Interviewer: A lone tryptophan sits on a helix of our target, flagellar protein FlbD from a Planctomycetota bacterium. The binder is a nanobody, numbered sequentially along its chain.

Target sequence: MIVLHRLNGDEFTVSAHAIESLEASPDTRITLINGKQLYVQEDVDMVRTAVLDWYRLVHRPDIYDRPVGGGV

Starting nanobody: QVQLQESGGGLVQAGGSLTLSCAVSGLIFRINRMGWFRQAPGKEREFVAAISVRSGGTYYTDSVKGRFTISRDNAKNTVFLQMNSLKPEDTAVYYCAAFVLRRGPVYPGYKLENYWGQGTQVTVSS

Co-folded model of the target and the binder:
């Protein structure tokens, strides 16, 4: 799940797997695999980065499974 | 922390023009969008215009398209709203806004932080 913002500033979450395409027109338009279209404040590059970050997280298990270093 | 200061408001005749300025100060290292909102007496604050800092893309509410132009001077960290062909219904307090998208600490994606100025009065007489 990735966190994005509607044009009015409302926060929402969307599945990275549900994103079919991204366009700038001039707002960023997300087309979902079910055909729905969303407009978001994030630029196309920011949405790509969030999707990449999601796949990196899924490929590498959450670092919170490791103990936090002592002393700090 | 981001601080915003509007200027340039005042009284103007219908059909006239006015330029609003918004100076940005403080820690400004990740402002994503800047914009203008307005609030008329007895109404809720409404979106007027925005500019994307990175792409330079501009966005306007329908009632001001073709009359208002938002622009940015990145050298001075200043955003402008050029208002032409002013109408009495444009009378409002105009607020500058800055929007910061930060990476979220828990999930991939972003968190939106909003910063507002104190407002400047624009009055359009008939």
């Amino acid at each position: 799940m990735i966190v994005l913002h509607r044009l009015n500033g409302d926060e929402f979450t969307v599945s990275a797997h549900a994103i079919e395409s991204l366009e700038a027109s001039p707002d960023t338009r997300i087309t979902l695999i079910n055909g729905k279209q969303l407009y978001v404040q994030e630029d196309v590059d920011m949405v790509r980065t969030a999707v990449l970050d999601w796949y990196r997280l899924v490929h590498r298990p959450d670092i919170y499974d490791r103990p936090v270093g002592g002393g700090v | 922390q981001v601080q915003l200061q509007e200027s340039g408001g005042g009284l103007v005749q219908a059909g006239g023009s006015l330029t609003l300025s918004c100076a940005v100060s403080g820690l400004i290292f990740r402002i994503n969008r800047m914009g203008w909102f307005r609030q008329a007496p007895g109404k809720e604050r409404e979106f007027v215009a925005a500019i994307s800092v990175r792409s330079g893309g501009t966005y306007y509410t329908d009632s001001v398209k073709g009359r208002f132009t938002i622009s940015r001077d990145n050298a001075k960290n200043t955003v402008f709203l050029q208002m032409n062909s002013l109408k009495p219904e444009d009378t409002a307090v105009y607020y500058c806004a800055a929007f910061v998208l930060r990476r979220g600490p828990v999930y991939p994606g972003y968190k939106l932080e909003n910063y507002w100025g104190q407002g400047t009065q624009v009055t359009v007489s008939s």

What meets that tryptophan?

Designer: The binder's Pro108, in CDR3, rests against it, at target Trp54. Pro108 and Tyr110 also form backbone hydrogen bonds with target Val3, on a strand, while binder Arg103 pairs with target Asp53. All structures and outcomes here are a model's predictions, plausible but untested by measurement.

Interviewer: Each round modifies the parent, the best design so far. What does Arg54Lys/Gly57Ser do?

Designer: Predicted affinity rises, making this the parent. In CDR2, Arg54 only grazes target Asp43, whereas lysine packs against it and forms a salt bridge. Ser57 newly brushes target Pro26 and Asp27. The charge pairing probably helps, though the changes arrive together.

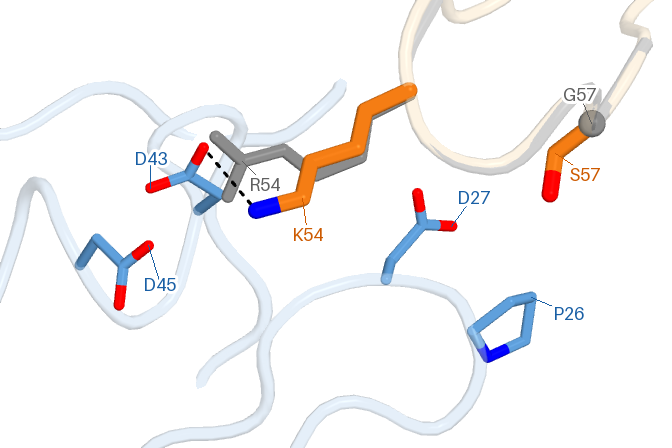
Arg54Lys/Gly57Ser near target Pro26, Asp27 and Asp43, with old side chains gray, new ones orange and target residues blue. In every panel, a dashed line is a polar contact in that particular model; some don't hold up in repeat predictions, and the text doesn't count them.

Interviewer: And Lys54Tyr/Tyr110Trp?

Designer: Predicted affinity falls sharply, and the model finds no reliable pose. Tyrosine cannot keep the salt bridge to target Asp43, and tryptophan may be too bulky where Tyr110 fits against target Leu4, Glu42 and Met46.

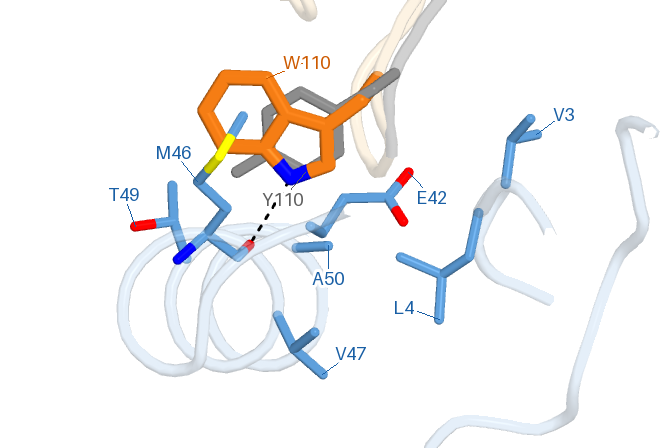
Tyr110Trp beside target Val3, Leu4, Glu42 and Met46.

Interviewer: What about Gly109Leu?

Designer: This is predicted to weaken binding greatly, leaving the complex uncertain. Gly109 lies close to target Val3 and Ala50, between the residues that bond to the strand. Leucine probably lacks the room or backbone freedom needed there.

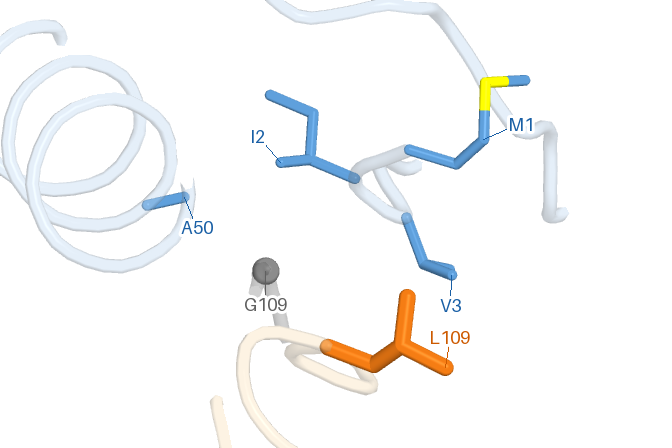
Gly109Leu near target Val3 and Ala50.

Interviewer: How does Arg33Pro/Leu112Ile fare?

Designer: It comes out far behind in the prediction, without a trustworthy pose. Proline removes CDR1's salt bridge to target Asp27, while isoleucine branches differently where Leu112 meets target His5 and Gly9. Either could be responsible.

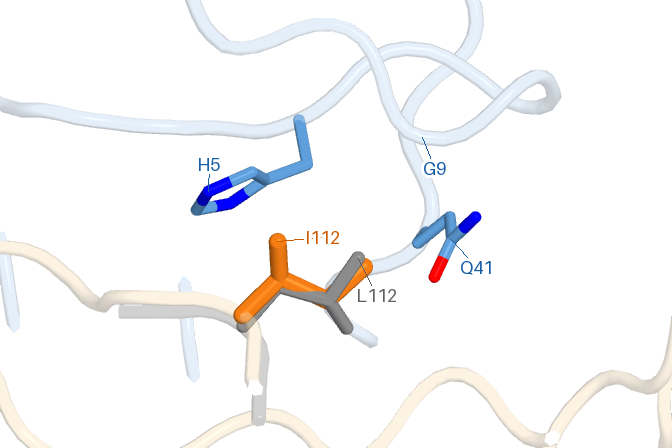
Leu112Ile beside target His5, Gly9 and Gln41.

Interviewer: And Ser55Thr/Asn114Lys?

Designer: The modelled interaction gets stronger, so both changes join the parent. Their own contacts explain little: Thr55 loses a faint touch on target Pro26, and Lys114 just reaches target Gly9. Elsewhere, binder Ser57 replaces Tyr59 in hydrogen bonding to target Asp27, and binder Phe99 settles against Gly9, suggesting an indirect benefit.

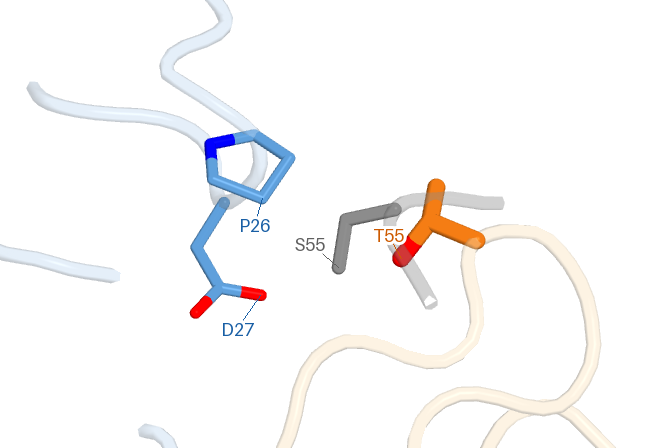
Ser55Thr near target Pro26 and Asp27.

Interviewer: What happens with Ser57Pro/Tyr110Leu?

Designer: Predicted affinity decreases steeply, and no dependable pose emerges. Proline lacks the hydroxyl that serine can offer target Asp27. Leucine lacks Tyr110's ring, which lies against target Glu42 and Met46, and its hydroxyl, the likely partner of Met46's backbone.

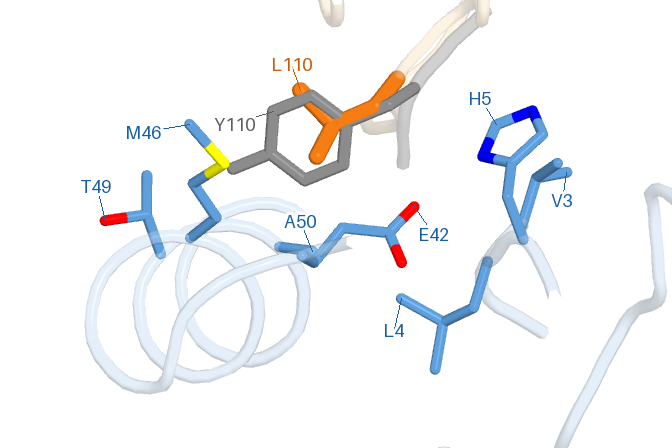
Tyr110Leu beside target Val3, Glu42 and Met46.

Interviewer: And Ser57Gly alone?

Designer: Predicted affinity falls. Glycine gives up the hydrogen bond to target Asp27 and merely skims Pro26. Binder Lys54 gains a salt bridge with target Asp45, apparently too little to compensate.

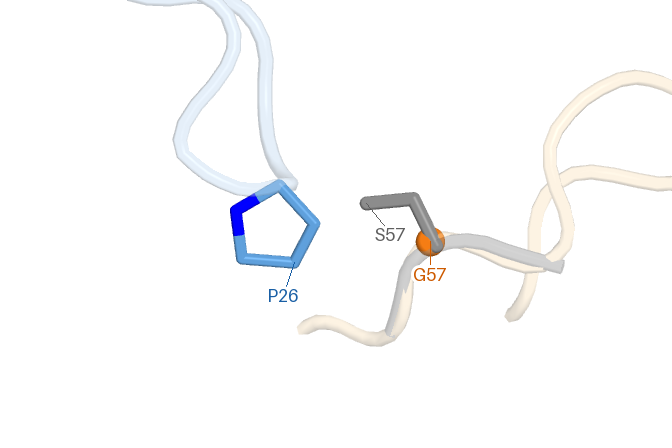
Ser57Gly near target Pro26.

Interviewer: What of Lys54Asp/Tyr59Arg?

Designer: The modelled interaction gets weaker. Asp54 puts a negative charge beside target Asp43, probably turning attraction into repulsion. Arg59 gains a salt bridge with target Asp27 and keeps tyrosine's contact with Leu7, but loses Asn8. Binder Leu101 also leaves target His5.

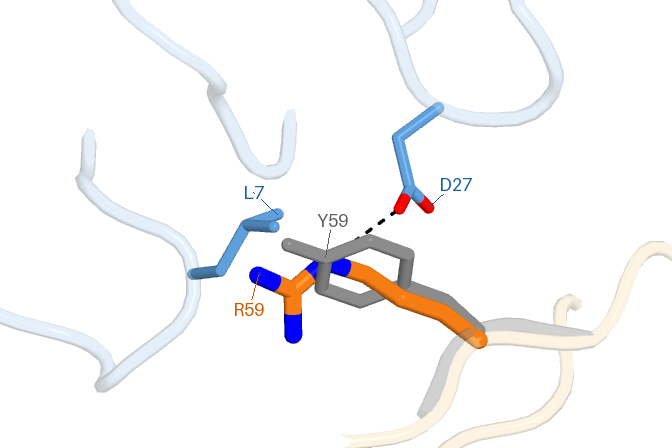
Tyr59Arg beside target Leu7 and Asp27.

Interviewer: And Met34Asn?

Designer: Predicted affinity is about the same, and the parent stays. Neither side chain at this CDR1 position makes steady contact with the target.

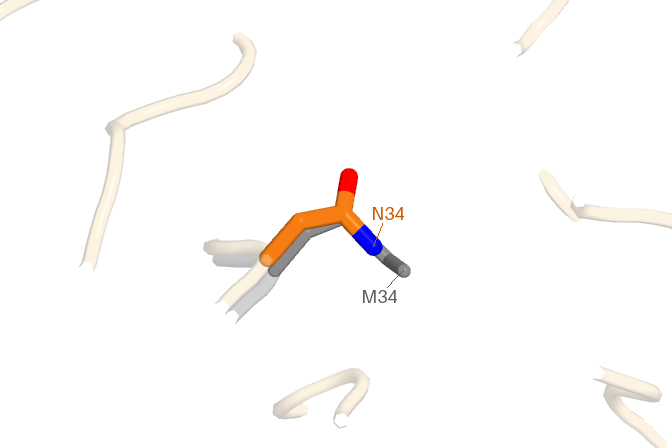
Met34Asn, with no target residue close enough to draw.

Interviewer: What does Gly104Ser do?

Designer: Predicted affinity increases greatly, and this becomes the parent. Neither residue holds any lasting target contact, but the neighboring binder Arg103 now packs against target Thr49. Serine, being less flexible, may steady CDR3 in a useful shape, though that is an inference.

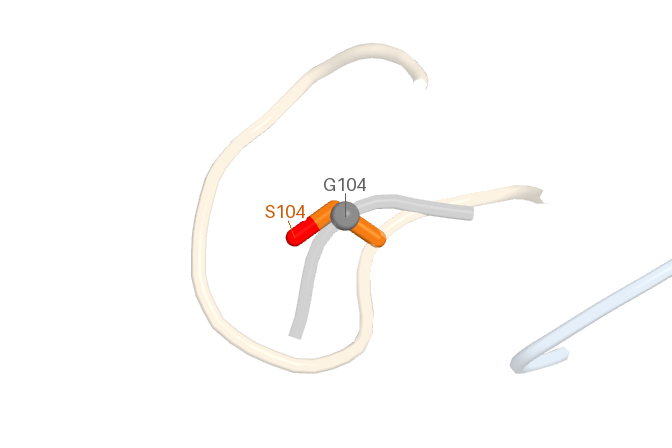
Gly104Ser, with no target residue within drawing distance.

Interviewer: And Lys111Thr?

Designer: The prediction is essentially level, so Lys111 is retained. Both side chains only brush target His5, suggesting that neither length nor charge matters much here.

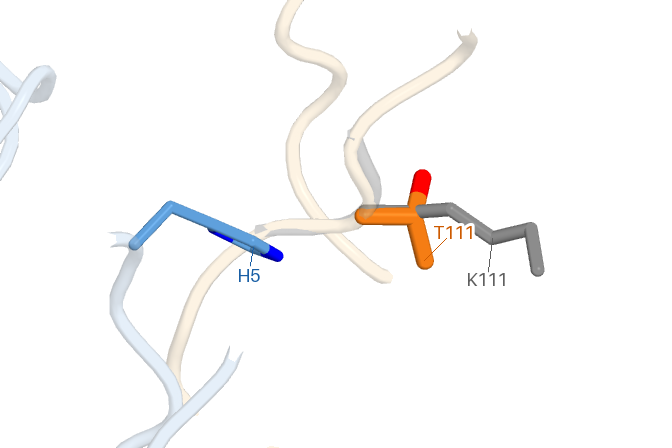
Lys111Thr near target His5.

Interviewer: How about Ser57Arg/Arg103Trp?

Designer: The pair is predicted to weaken binding severely, and the pose becomes unreliable. Tryptophan cannot reproduce Arg103's salt bridge with target Asp53, and a long arginine may not fit where Ser57 bonds to target Asp27.

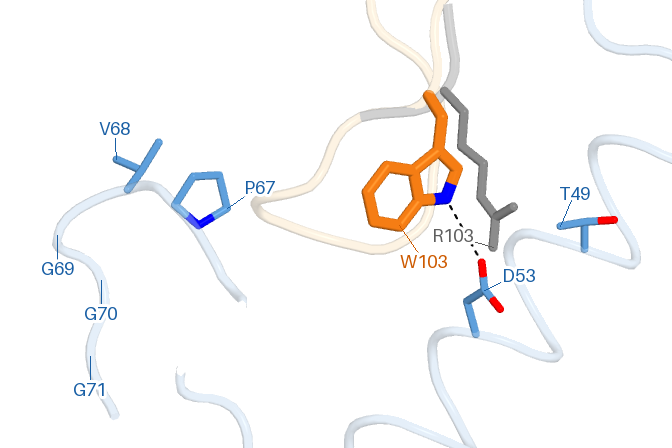
Arg103Trp beside target Thr49 and Asp53.

Interviewer: And Arg33Tyr/Arg103Leu?

Designer: Predicted affinity falls a long way. Tyr33 still packs against target Gln41, adds Leu7 and hydrogen bonds to Asp27, while Leu103 hardly reaches target Thr49 and Asp53. Both arginines' salt bridges are gone, and neutral contacts seem poor substitutes.

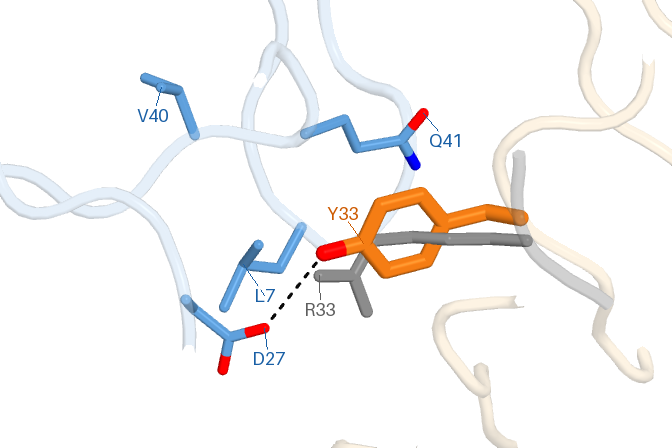
Arg33Tyr beside target Leu7, Asp27 and Gln41.

Interviewer: What about Arg33Phe/Arg103Leu?

Designer: That comes out far behind the parent in the prediction, with no credible pose. The same charges disappear, and phenylalanine cannot even offer target Asp27 a hydroxyl.

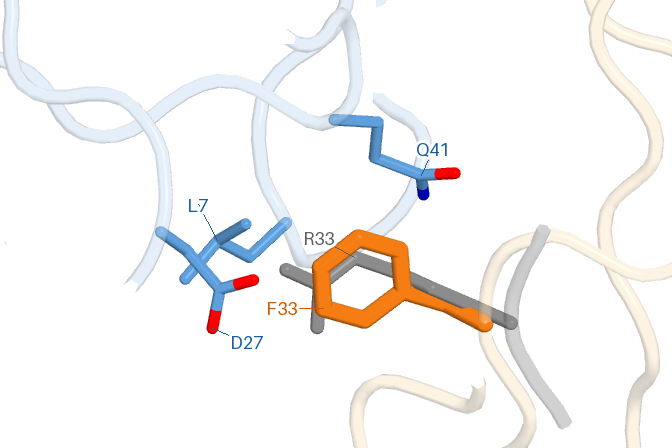
Arg33Phe near target Leu7, Asp27 and Gln41.

Interviewer: How does Ser57Gly fare in the current parent?

Designer: Predicted affinity decreases again. The hydrogen bond to target Asp27 goes, and binder Phe99 slips off target Gly9. Seeing this in both backgrounds supports a real role for serine in the model.

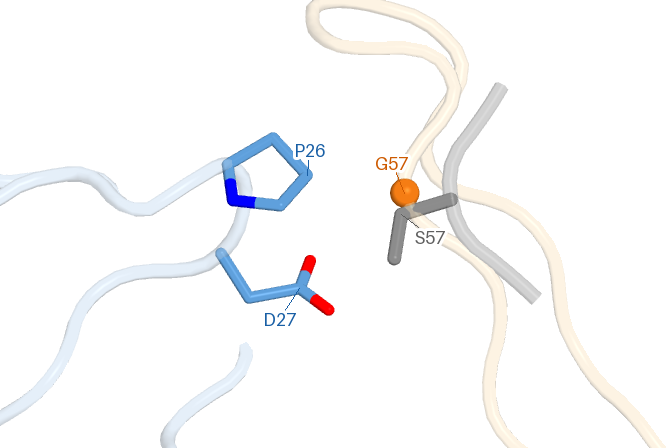
Ser57Gly near target Pro26 and Asp27.

Interviewer: And Leu112Pro?

Designer: The modelled interaction gets much weaker. Proline keeps contact with target His5 but loses Gly9, as does binder Phe99, despite binder Tyr59 regaining a hydrogen bond to target Asp27. Leucine's reach and less constrained backbone probably suit this edge better.

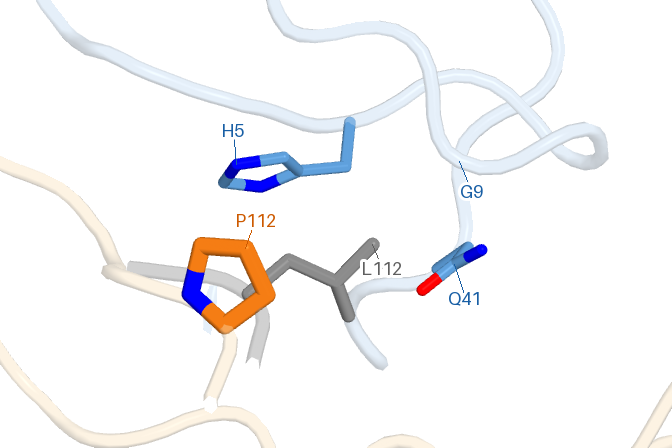
Leu112Pro beside target His5 and Gly9.

Interviewer: What comes of Arg33Lys/Arg103Ile?

Designer: Predicted affinity falls heavily. Lys33 preserves arginine's contacts with target Asp27 and Gln41, whereas Ile103 loses target Thr49 and Asp53. That points toward position 103 without isolating it, especially as binder Ser57 also trades its Asp27 bond for packing against target Pro26.

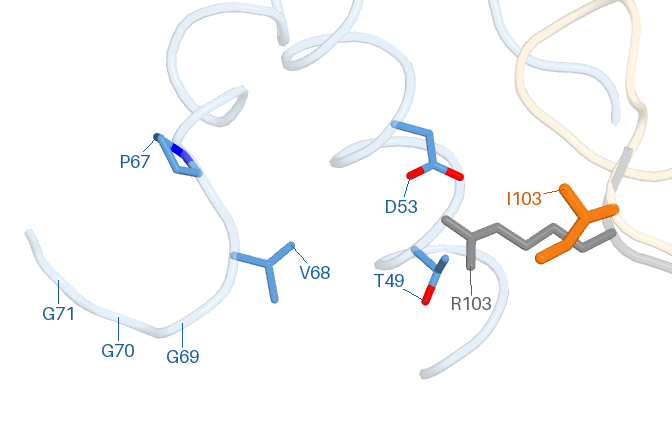
Arg103Ile near target Thr49 and Asp53.

Interviewer: And Tyr59Gly/Phe99Leu?

Designer: Together they are predicted to weaken binding substantially. Gly59 abandons target Leu7 and Asn8, while Leu99 loses target Gly9 and scarcely meets Gln41. Binder Leu112 gains a backbone hydrogen bond to target His5, but the lost aromatic packing seems to outweigh it.

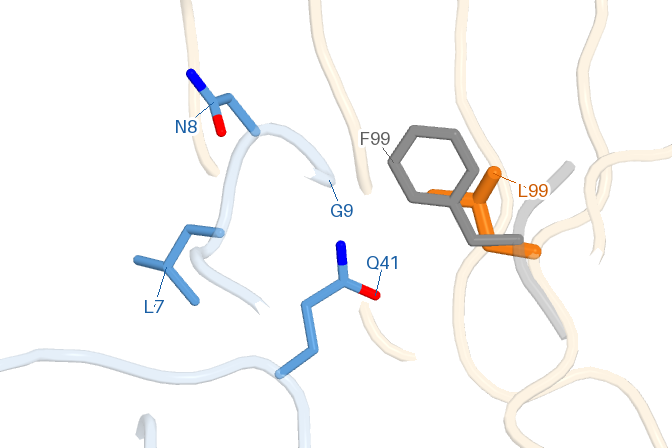
Phe99Leu near target Gly9 and Gln41.

Interviewer: What about Lys54Val/Pro108Phe?

Designer: Predicted affinity decreases greatly. Valine loses the salt bridge with target Asp43, and binder Arg103 leaves target Thr49. Phe108 keeps proline's contacts with target Ile2, Asp53, Trp54 and Leu57, plus the Val3 backbone bond, so any cost at 108 isn't evident from contacts.

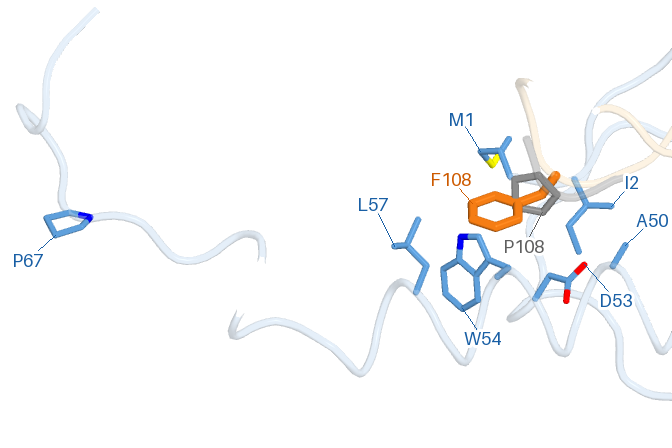
Pro108Phe beside target Ile2, Asp53, Trp54 and Leu57.

Interviewer: Which design is best overall?

Designer: The one carrying Arg54Lys/Ser55Thr/Gly57Ser/Gly104Ser/Asn114Lys. It comes out far ahead of the start in the prediction, with a confidently modelled interface.

Its sequence is: QVQLQESGGGLVQAGGSLTLSCAVSGLIFRINRMGWFRQAPGKEREFVAAISVKTGSTYYTDSVKGRFTISRDNAKNTVFLQMNSLKPEDTAVYYCAAFVLRRSPVYPGYKLEKYWGQGTQVTVSS

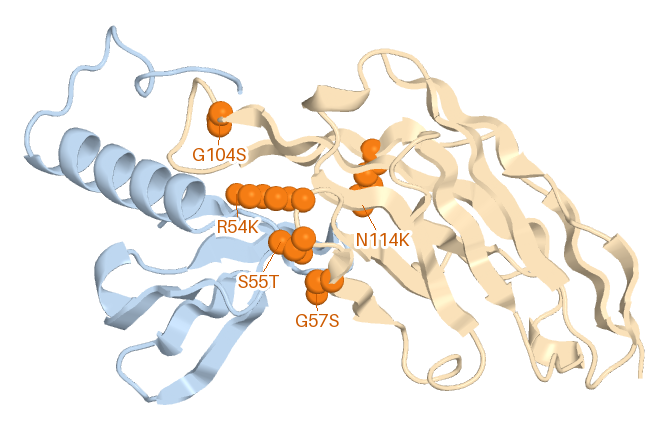
The whole final complex, target pale blue and binder pale orange, with side chains that differ from the start as orange spheres.

Interviewer: So what does this target want from a binder?

Designer: The predictions favor a CDR3 lying along the strand at target Val3, with Pro108 against Trp54, a tiny Gly109, Tyr110 against Met46, and Leu112 against His5 and Gly9. Binder Leu101 adds packing around target Met46, and aromatic Tyr59 and Phe99 cover the loop from target Leu7 to Gly9.

Around that core, they favor positive side chains at binder positions 33, 54 and 103, facing target Asp27, Asp43 and Asp53 respectively, though those positions only change alongside others. Serine is preferred to glycine at 57, where it bonds to Asp27, and at 104, where it probably shapes the loop. Binder positions 34 and 111 tolerate the substitutions tried.

The predictions argue against bulk at 109, proline at 112, a negative charge facing Asp43, and combinations that strip away the aromatic rings or exchange salt bridges for hydrophobic side chains.